# Recognizing a Helical Face of a Tyrosine Phosphatase: A Minibinder Case Study

The target is phosphatidylglycerophosphatase and protein-tyrosine phosphatase 1 from Theria.

Target sequence: MAASSVLGAGLARILFYPTLLYTLVLDKVSRAGHRDWYHRIDSTVLLGALPLRSLTLRLVEKENVRAVITMNEEYETRFLCNTFEEWKAVGVEQLRLSTVDMTGVPTLENLKKGVQFTLKYMALGKCVYVHCKAGRSRSATMVAAYLIQVYNWSPEEAVKAIADIRSHIQIRPRQVKVLKEFHRQVMAEAEKNKISQKELANE

Starting binder, the first incumbent: NEEEEGLSPEEKEIAREIRELLIRLFIAGVRGNLPAAERAFRRYLRENGFDKDQVGDLGDFFVHIVRQLKAAVDAMEQAQ

Predicted starting complex, target first:
Amino acid sequence: MAASSVLGAGLARILFYPTLLYTLVLDKVSRAGHRDWYHRIDSTVLLGALPLRSLTLRLVEKENVRAVITMNEEYETRFLCNTFEEWKAVGVEQLRLSTVDMTGVPTLENLKKGVQFTLKYMALGKCVYVHCKAGRSRSATMVAAYLIQVYNWSPEEAVKAIADIRSHIQIRPRQVKVLKEFHRQVMAEAEKNKISQKELANE
Amino acid sequence: NEEEEGLSPEEKEIAREIRELLIRLFIAGVRGNLPAAERAFRRYLRENGFDKDQVGDLGDFFVHIVRQLKAAVDAMEQAQ
């Protein structure tokens, strides 16, 4: 393994926490209003930045959150966020769908897992908080997949619906590509079910 | 960078001020004045609309970061 590659990774890790602190302070202090920590996307899903431990009571008691989808790698949440056991202690189930920060694209399998997890809580009348570092890219992609599934929207419609609410999201072209593949599979599964229902009716 | 994308000129000036403040306070903390750096950071947060719990969480995070930076600097000095 090249020494320059190891050094680059180590430097990125050392600079992560100062950069995270800067981001959290900037988001609050800019006071533009469009930089709210989180937004409600629909009756089930909220989209936001890292759920600081101090946000727990608001999410659970005011927003009816009983589930969290964490798109972060473990080191990103280690200091500021509830652990899996801390979430569980307050009645919240955590699903971690680790995706590399900045350039990472959620896998198609993880999008499917996240959607199924969200549908479980939707059926219970409970809310799901979907997040990454800033609530702009990785988590917005996850929420877009949910919207495609639930509302039968195109990727473009789903992204627009999120952006109309949380205007500073940034879903990148590689993330849109995986959403297009997710959409194709949703449409294929719907057609498969339609064929099966027709066959049962003919019997 | 990506955090600053879409900011107005006024908001970009705020971003610059935050960066300069944090750099100044990190340096002060690493150089042995952590209590004063911590107090200055927590005061900045309170003056800028962070509530008591947020000041607590972010203040503790600031101290953690300074301690990690100090350890890294000490390790580099030992290697020399």

Every structure described here is computed, and every change in binding is a prediction, not a measurement.

## Helix 3 between Ser54 and Phe79

The first round makes p.Asp57Ile/p.Phe61Trp, both in binder helix 3. In the incumbent, Asp57 hydrogen-bonds to the side chain and backbone of target Ser54, while Phe61 packs on target Tyr17, Leu20, Leu21, Phe79 and Leu80. When p.Asp57Ile/p.Phe61Trp is introduced into the incumbent, predicted binding is greatly weakened, and the incumbent stays. The modelled complex no longer settles into a reliable arrangement, so there are no new contacts to read. Isoleucine cannot replace aspartate's hydrogen bonds, which may be part of the cause, but the pair cannot be separated.

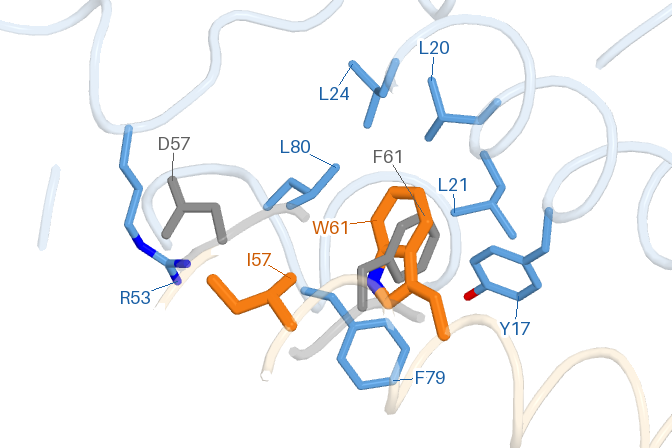
Binder mutations p.Phe61Trp and p.Asp57Ile, with old side chains in gray, new ones in orange and target residues, including Tyr17, Leu21, Arg53 and Phe79, in blue. Each close-up shows one of several predicted models, with close polar atoms joined by dashes; the text counts only contacts that most of the models share.

The next round makes p.Phe41Tyr/p.Asp57Ser. Phe41, in helix 2, packs on target Leu21 and Val25; Asp57 holds Ser54 as before. p.Phe41Tyr/p.Asp57Ser is a predicted loss for binding, and the incumbent is kept. Tyr41 still packs on Leu21 but not on Val25, and Ser57 only grazes Ser54 and Leu80. Serine is shorter than aspartate and uncharged, so a weaker hold on Ser54 probably contributes.

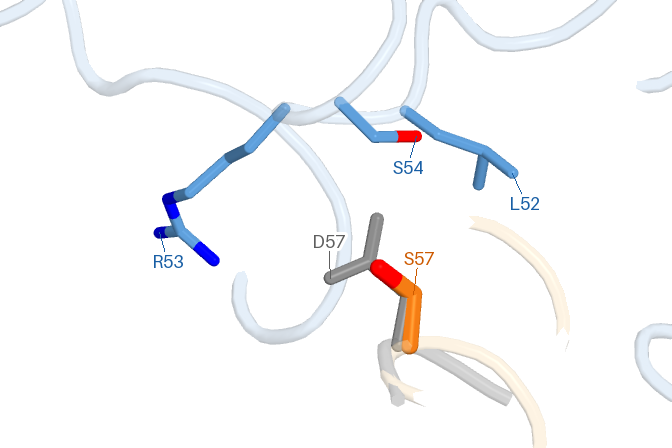
Binder mutation p.Asp57Ser beside target Leu52, Arg53 and Ser54.

The following round makes p.Leu7Phe/p.Phe61Trp. Leu7, in the N-terminal loop, packs on target Leu26, and Phe61 occupies its hydrophobic site around Tyr17 and Phe79. p.Leu7Phe/p.Phe61Trp in the binder, when compared with the incumbent, is predicted to produce much looser binding, so neither mutation is carried forward. Again no dependable arrangement emerges. Tryptophan at 61 has now appeared with two different partners and a similar result, which suggests, without proving, that its extra bulk is poorly accommodated.

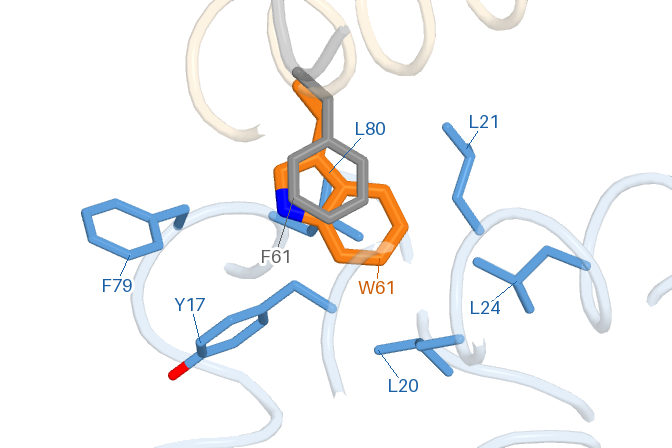
Binder mutation p.Phe61Trp among target Tyr17, Leu20, Leu21, Leu24, Phe79 and Leu80.

## Helices 1 and 2 along Leu21, Tyr22 and Leu26

Now the round is p.Ala15Leu/p.Gln54His. Ala15, in helix 1, packs on target Leu26; Gln54, in helix 3, lies only at the fringe of Lys28 and Ser54. Against the target, the p.Ala15Leu/p.Gln54His variant is predicted to perform worse than the incumbent, which remains in place. Locally, contacts increase: Leu15 packs on Tyr22 and Leu26 and its backbone hydrogen-bonds to Tyr22, while His54 packs on Trp37 and Leu52. Elsewhere, Glu2 loses its salt bridge with Arg172, Glu4 its hydrogen bond to Tyr22, and Gln68 its packing on Tyr17. The lost polar contacts may outweigh the new packing.

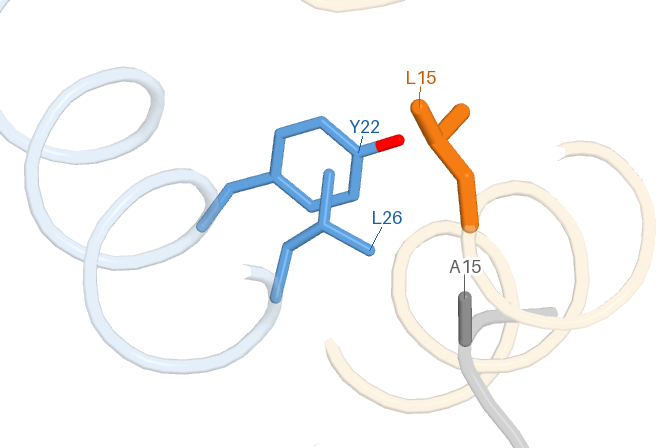
Binder mutation p.Ala15Leu beside target Tyr22 and Leu26.

p.Phe41Leu/p.Phe61Ile comes next, replacing two aromatic side chains: Phe41 on Leu21 and Val25, and Phe61 on its five-residue site. It is through p.Phe41Leu/p.Phe61Ile that the binder is modified, and its predicted affinity for the target falls sharply. The incumbent stands. Leu41 has no lasting target contact, and Ile61 keeps only Tyr17 and Leu80. Leu22, Gly49 and Leu58 pick up contacts, while Glu3 loses its salt bridge with Lys133 and Asp57 its bond to the Ser54 backbone. The smaller, non-aromatic side chains probably fill the hydrophobic surface less well.

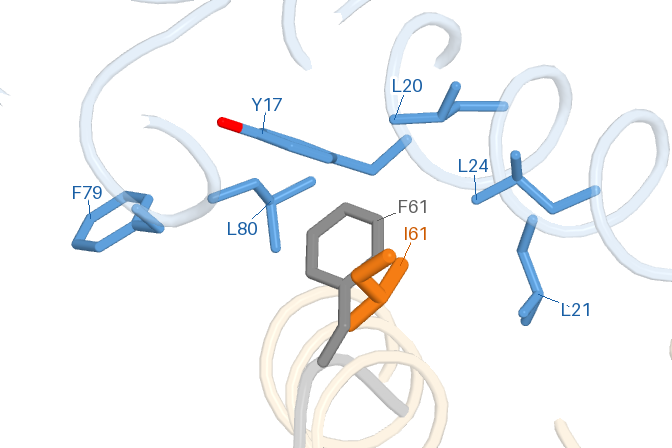
Binder mutation p.Phe61Ile among target Tyr17, Leu20, Leu21, Leu24, Phe79 and Leu80.

A further round makes p.Glu2Asp/p.Leu22Tyr. Glu2, in the N-terminal loop, forms a salt bridge with target Arg172 and a backbone hydrogen bond to Arg136; Leu22, in helix 1, packs on Tyr22. When p.Glu2Asp/p.Leu22Tyr is introduced into the incumbent, predicted binding is left essentially unchanged, and the incumbent is retained. Asp2 makes no steady contact. The new Tyr22 of the binder packs on target Pro18, Leu21 and Tyr22, and hydrogen-bonds to the backbones of Pro18 and Tyr22. Aspartate's shorter reach may cost what tyrosine gains, though the pair hides the separate effects.

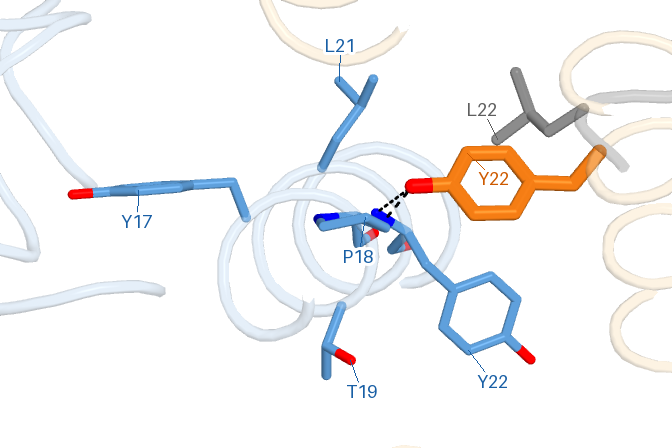
Binder mutation p.Leu22Tyr facing target Tyr17, Pro18, Thr19, Leu21 and Tyr22.

In the round that follows, p.Ala15Val/p.Phe41Gln alters the Leu26 contact of Ala15 and the Leu21 and Val25 contacts of Phe41. p.Ala15Val/p.Phe41Gln is a predicted loss for binding, and the incumbent is unchanged. The whole binder shifts on the target. Val15 now packs on Tyr22, and Gln41 hydrogen-bonds to Tyr17; Glu11 and Ile14 move onto Leu26, while Glu4 loses its bond to Tyr22. Polar glutamine is a plausible mismatch for the greasy surface that Phe41 covers.

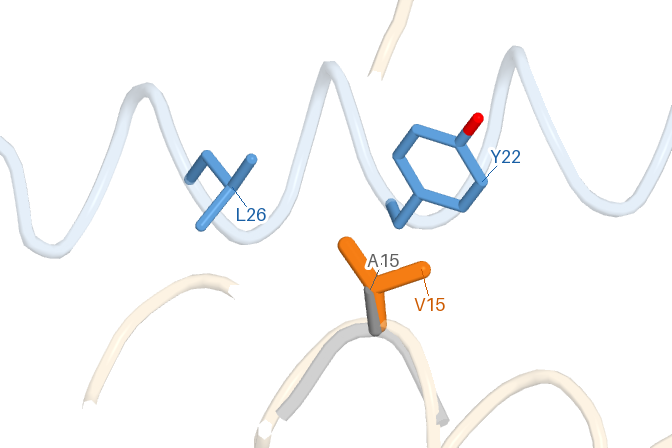
Binder mutation p.Ala15Val near target Tyr22 and Leu26, with the old binder laid onto the new pose.

## The N-terminal loop and the turn into helix 3

This round makes p.Glu3Ala/p.Ile18Leu. Glu3, in the loop, packs on target Thr23 and forms a salt bridge with Lys133; Ile18, in helix 1, packs on Tyr22, Val25, Leu26 and Val29. p.Glu3Ala/p.Ile18Leu in the binder, when compared with the incumbent, is predicted to produce tighter binding, and both mutations are carried forward. Ala3 keeps Thr23 without the salt bridge, Leu18 keeps all its partners except Val29, and Leu45 gains packing on Val25. Counting contacts does not explain the gain, since the mutated positions lose more than they add.

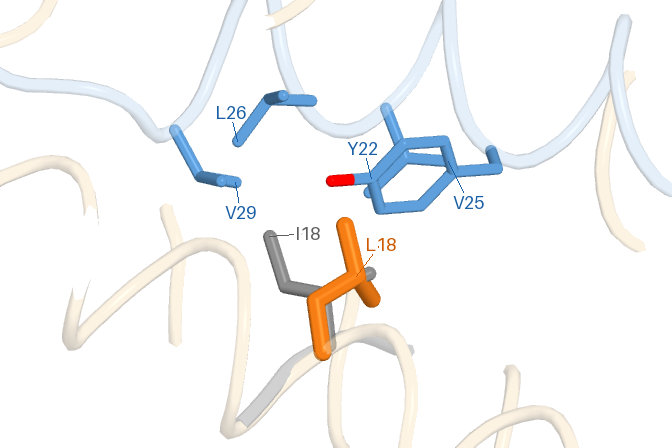
Binder mutation p.Ile18Leu against target Tyr22, Val25, Leu26 and Val29.

On this new incumbent, p.Asp51Glu/p.His64Ile is tried. Asp51, in the loop before helix 3, has no steady target contact; His64, in helix 3, packs on target Phe79. Against the target, the p.Asp51Glu/p.His64Ile variant is predicted to perform better than the incumbent, and it takes over that role. Glu51 forms a salt bridge with Arg58, and Ile64 still packs on Phe79. Leu69 gains Pro18, while Glu11 loses Arg31. Glutamate's longer acidic side chain probably helps by reaching the arginine, though the share due to Ile64 is unknown.

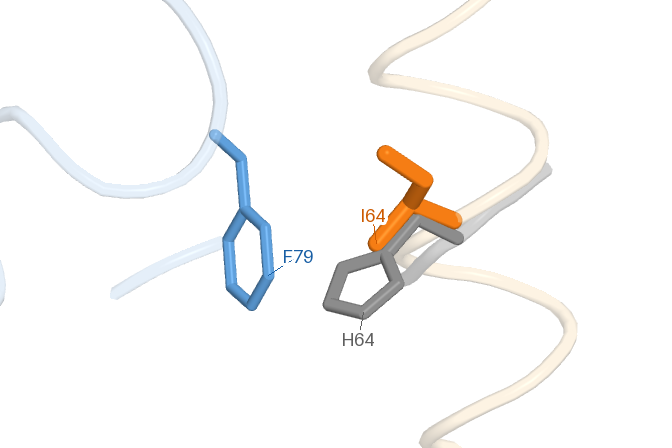
Binder mutation p.His64Ile beside target Phe79.

## Ala15, Tyr44 and the Phe61 site

The next change to the incumbent is p.Ala15Val/p.Tyr44Asn. Ala15 packs on Leu26, and Tyr44, in helix 2, skims Val25 and Val29. It is through p.Ala15Val/p.Tyr44Asn that the binder is modified, and its predicted affinity for the target falls by a large margin; the incumbent survives. Val15 keeps Leu26, while Asn44 has no steady contact. Farther away, Glu5 loses its salt bridge with Arg172 and Leu18 its packing on Tyr22. Small, polar asparagine is a poor substitute for tyrosine near two valines, but that alone hardly accounts for so large a drop.

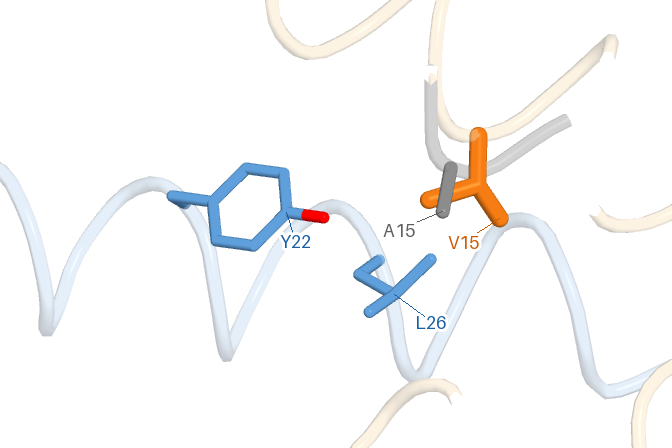
Binder mutation p.Ala15Val near target Tyr22 and Leu26.

p.Asp53Ser/p.Phe61His then alters two helix 3 positions: Asp53, which packs on target Ser54, and Phe61, with its full set of hydrophobic neighbors. When p.Asp53Ser/p.Phe61His is introduced into the incumbent, predicted binding is weakened, and the incumbent is kept. Ser53 only brushes Ser54. His61 retains Tyr17, Leu20 and Leu80 but gives up Leu21 and Phe79. Histidine is aromatic yet more polar than phenylalanine, which probably suits this greasy site less well.

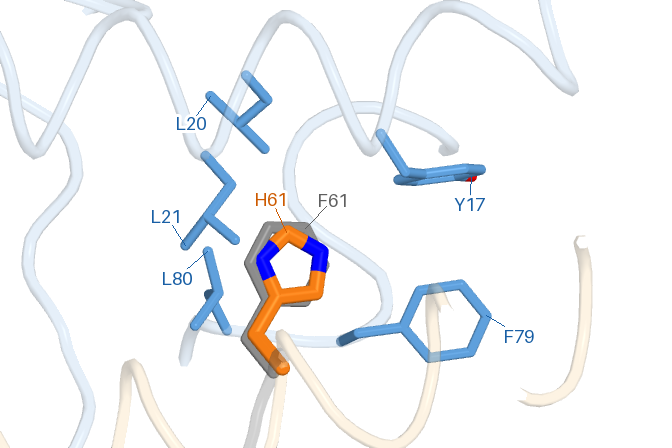
Binder mutation p.Phe61His among target Tyr17, Leu20, Leu21, Phe79 and Leu80.

Another round pairs p.Tyr44Trp with p.Ile65Leu. Tyr44 skims Val25 and Val29; Ile65, in helix 3, packs on Tyr17, Pro18 and Leu21. p.Tyr44Trp/p.Ile65Leu is a predicted loss for binding, so the incumbent stays. Trp44 packs more firmly on both valines, and Leu65 keeps all three partners. However, Phe26 loses Leu21, Phe41 loses Val25 and Asn48 loses Val29. The bulk of tryptophan may disturb its neighbors.

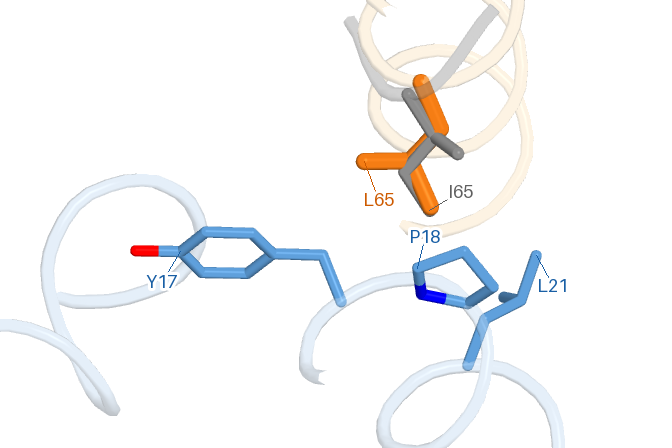
Binder mutation p.Ile65Leu against target Tyr17, Pro18 and Leu21.

## Helix 1 and the Ile65 contact

p.Ala15Trp/p.Leu18Ile follows, with Ala15 packed on Leu26 and Leu18 on Tyr22, Val25 and Leu26. p.Ala15Trp/p.Leu18Ile in the binder, when compared with the incumbent, is predicted to produce looser binding; neither mutation is kept. Trp15 still packs on Leu26 and adds a backbone hydrogen bond to Tyr22, and Ile18 regains Val29. In the loop, Glu2 loses Arg172, Ala3 loses Thr23 and Glu4 loses its bond to Tyr22. The large tryptophan may be crowding a place that suits alanine.

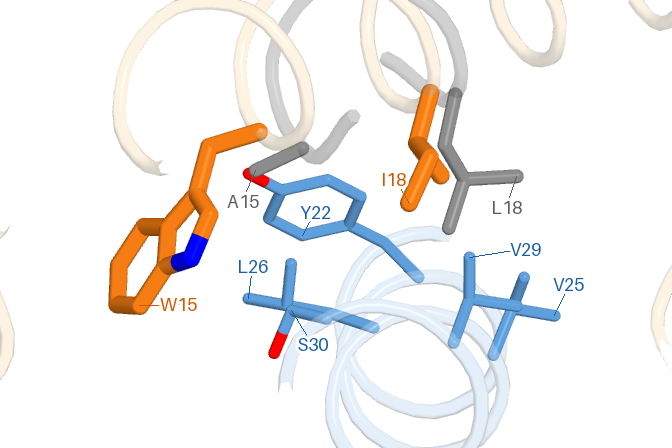
Binder mutations p.Leu18Ile and p.Ala15Trp beside target Tyr22, Val25, Leu26, Val29 and Ser30.

The round after that makes p.Glu11Leu/p.Ile65Tyr. Glu11, in helix 1, packs on target Ser30 and hydrogen-bonds to the backbone of Ala32; Ile65 packs on Tyr17, Pro18 and Leu21. Against the target, the p.Glu11Leu/p.Ile65Tyr variant is predicted to perform far worse than the incumbent, which holds its place. Leu11 keeps Ser30 but cannot make the hydrogen bond. Tyr65 packs on Ile14, Tyr17 and Pro18 and hydrogen-bonds to the Ile14 backbone, yet leaves Leu21. Phe61 also loses Leu20, and Ile64 loses Phe79. The larger tyrosine may disrupt this packing.

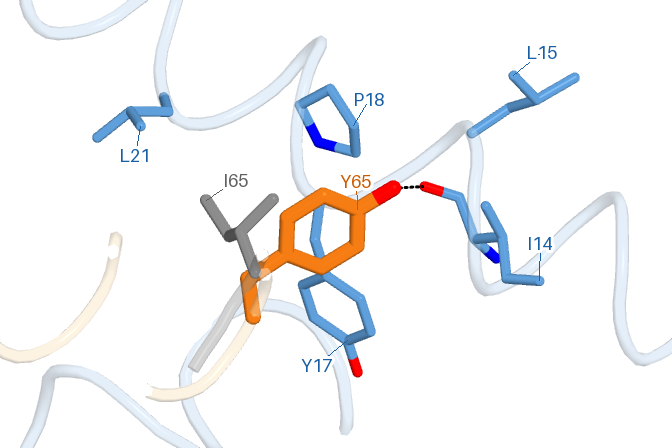
Binder mutation p.Ile65Tyr near target Ile14, Leu15, Tyr17, Pro18 and Leu21.

## The start of helix 3

Here the round is p.Asp53Glu/p.Gln54Met. Asp53 packs on target Ser54, while Gln54 lies loosely near Lys28, Trp37 and Ser54. It is through p.Asp53Glu/p.Gln54Met that the binder is modified, and its predicted affinity for the target rises; the variant becomes the incumbent. Glu53 keeps Ser54, Met54 packs on Trp37, Leu52 and Leu55, and Glu5 adds packing on Gln170. Methionine's greasy side chain probably suits this hydrophobic patch better than polar glutamine.

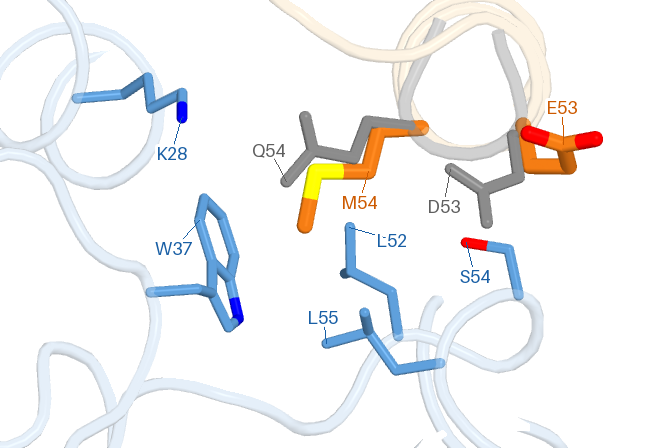
Binder mutations p.Gln54Met and p.Asp53Glu beside target Lys28, Trp37, Leu52, Ser54 and Leu55.

## The assembled interface

This last incumbent is the best design overall, predicted to bind far better than the start. It carries p.Glu3Ala/p.Ile18Leu/p.Asp51Glu/p.Asp53Glu/p.Gln54Met/p.His64Ile.

Final binder sequence: NEAEEGLSPEEKEIARELRELLIRLFIAGVRGNLPAAERAFRRYLRENGFEKEMVGDLGDFFVIIVRQLKAAVDAMEQAQ

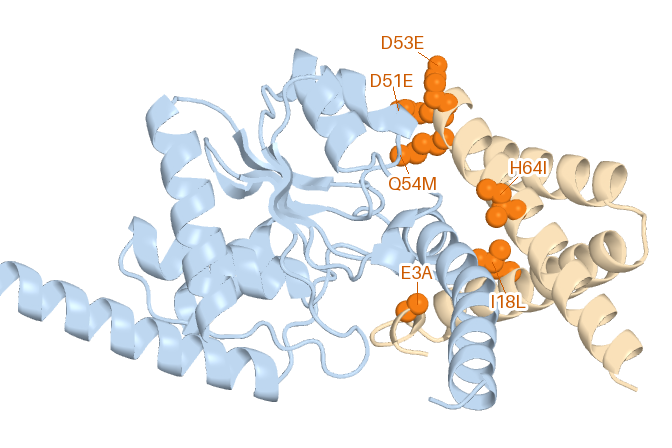
The whole final complex, with the target in pale blue, the binder in pale orange and the side chains that differ from the start as orange spheres.

## What this target wants from a binder

The predictions favor a greasy core on helix 3. Phe61 is its center: tryptophan, isoleucine and histidine all appear only in weaker variants, always with a partner mutation. Isoleucine at 65 and phenylalanine at 41 are likewise best left alone on this evidence. Leucine at 18 and isoleucine at 64 belong to the best design, although neither was tested alone.

Position 15 favors small alanine beside target Leu26; leucine, valine and tryptophan all accompany losses, even where they add contacts. At 54, methionine is favored over glutamine against Trp37, Leu52 and Leu55, while histidine reached part of that patch in a weaker pair.

Around this core, the predictions favor acidic side chains: Asp57 on Ser54, Glu51 on Arg58, and Glu2 and Glu5 on Arg172. Acid is not needed everywhere, since alanine at 3 sits in the best design, and Glu2 also lies near the like-charged Asp101. What to avoid is extra bulk at 15 or 61, polar replacements in the greasy core, and judging a mutation by its new contacts alone.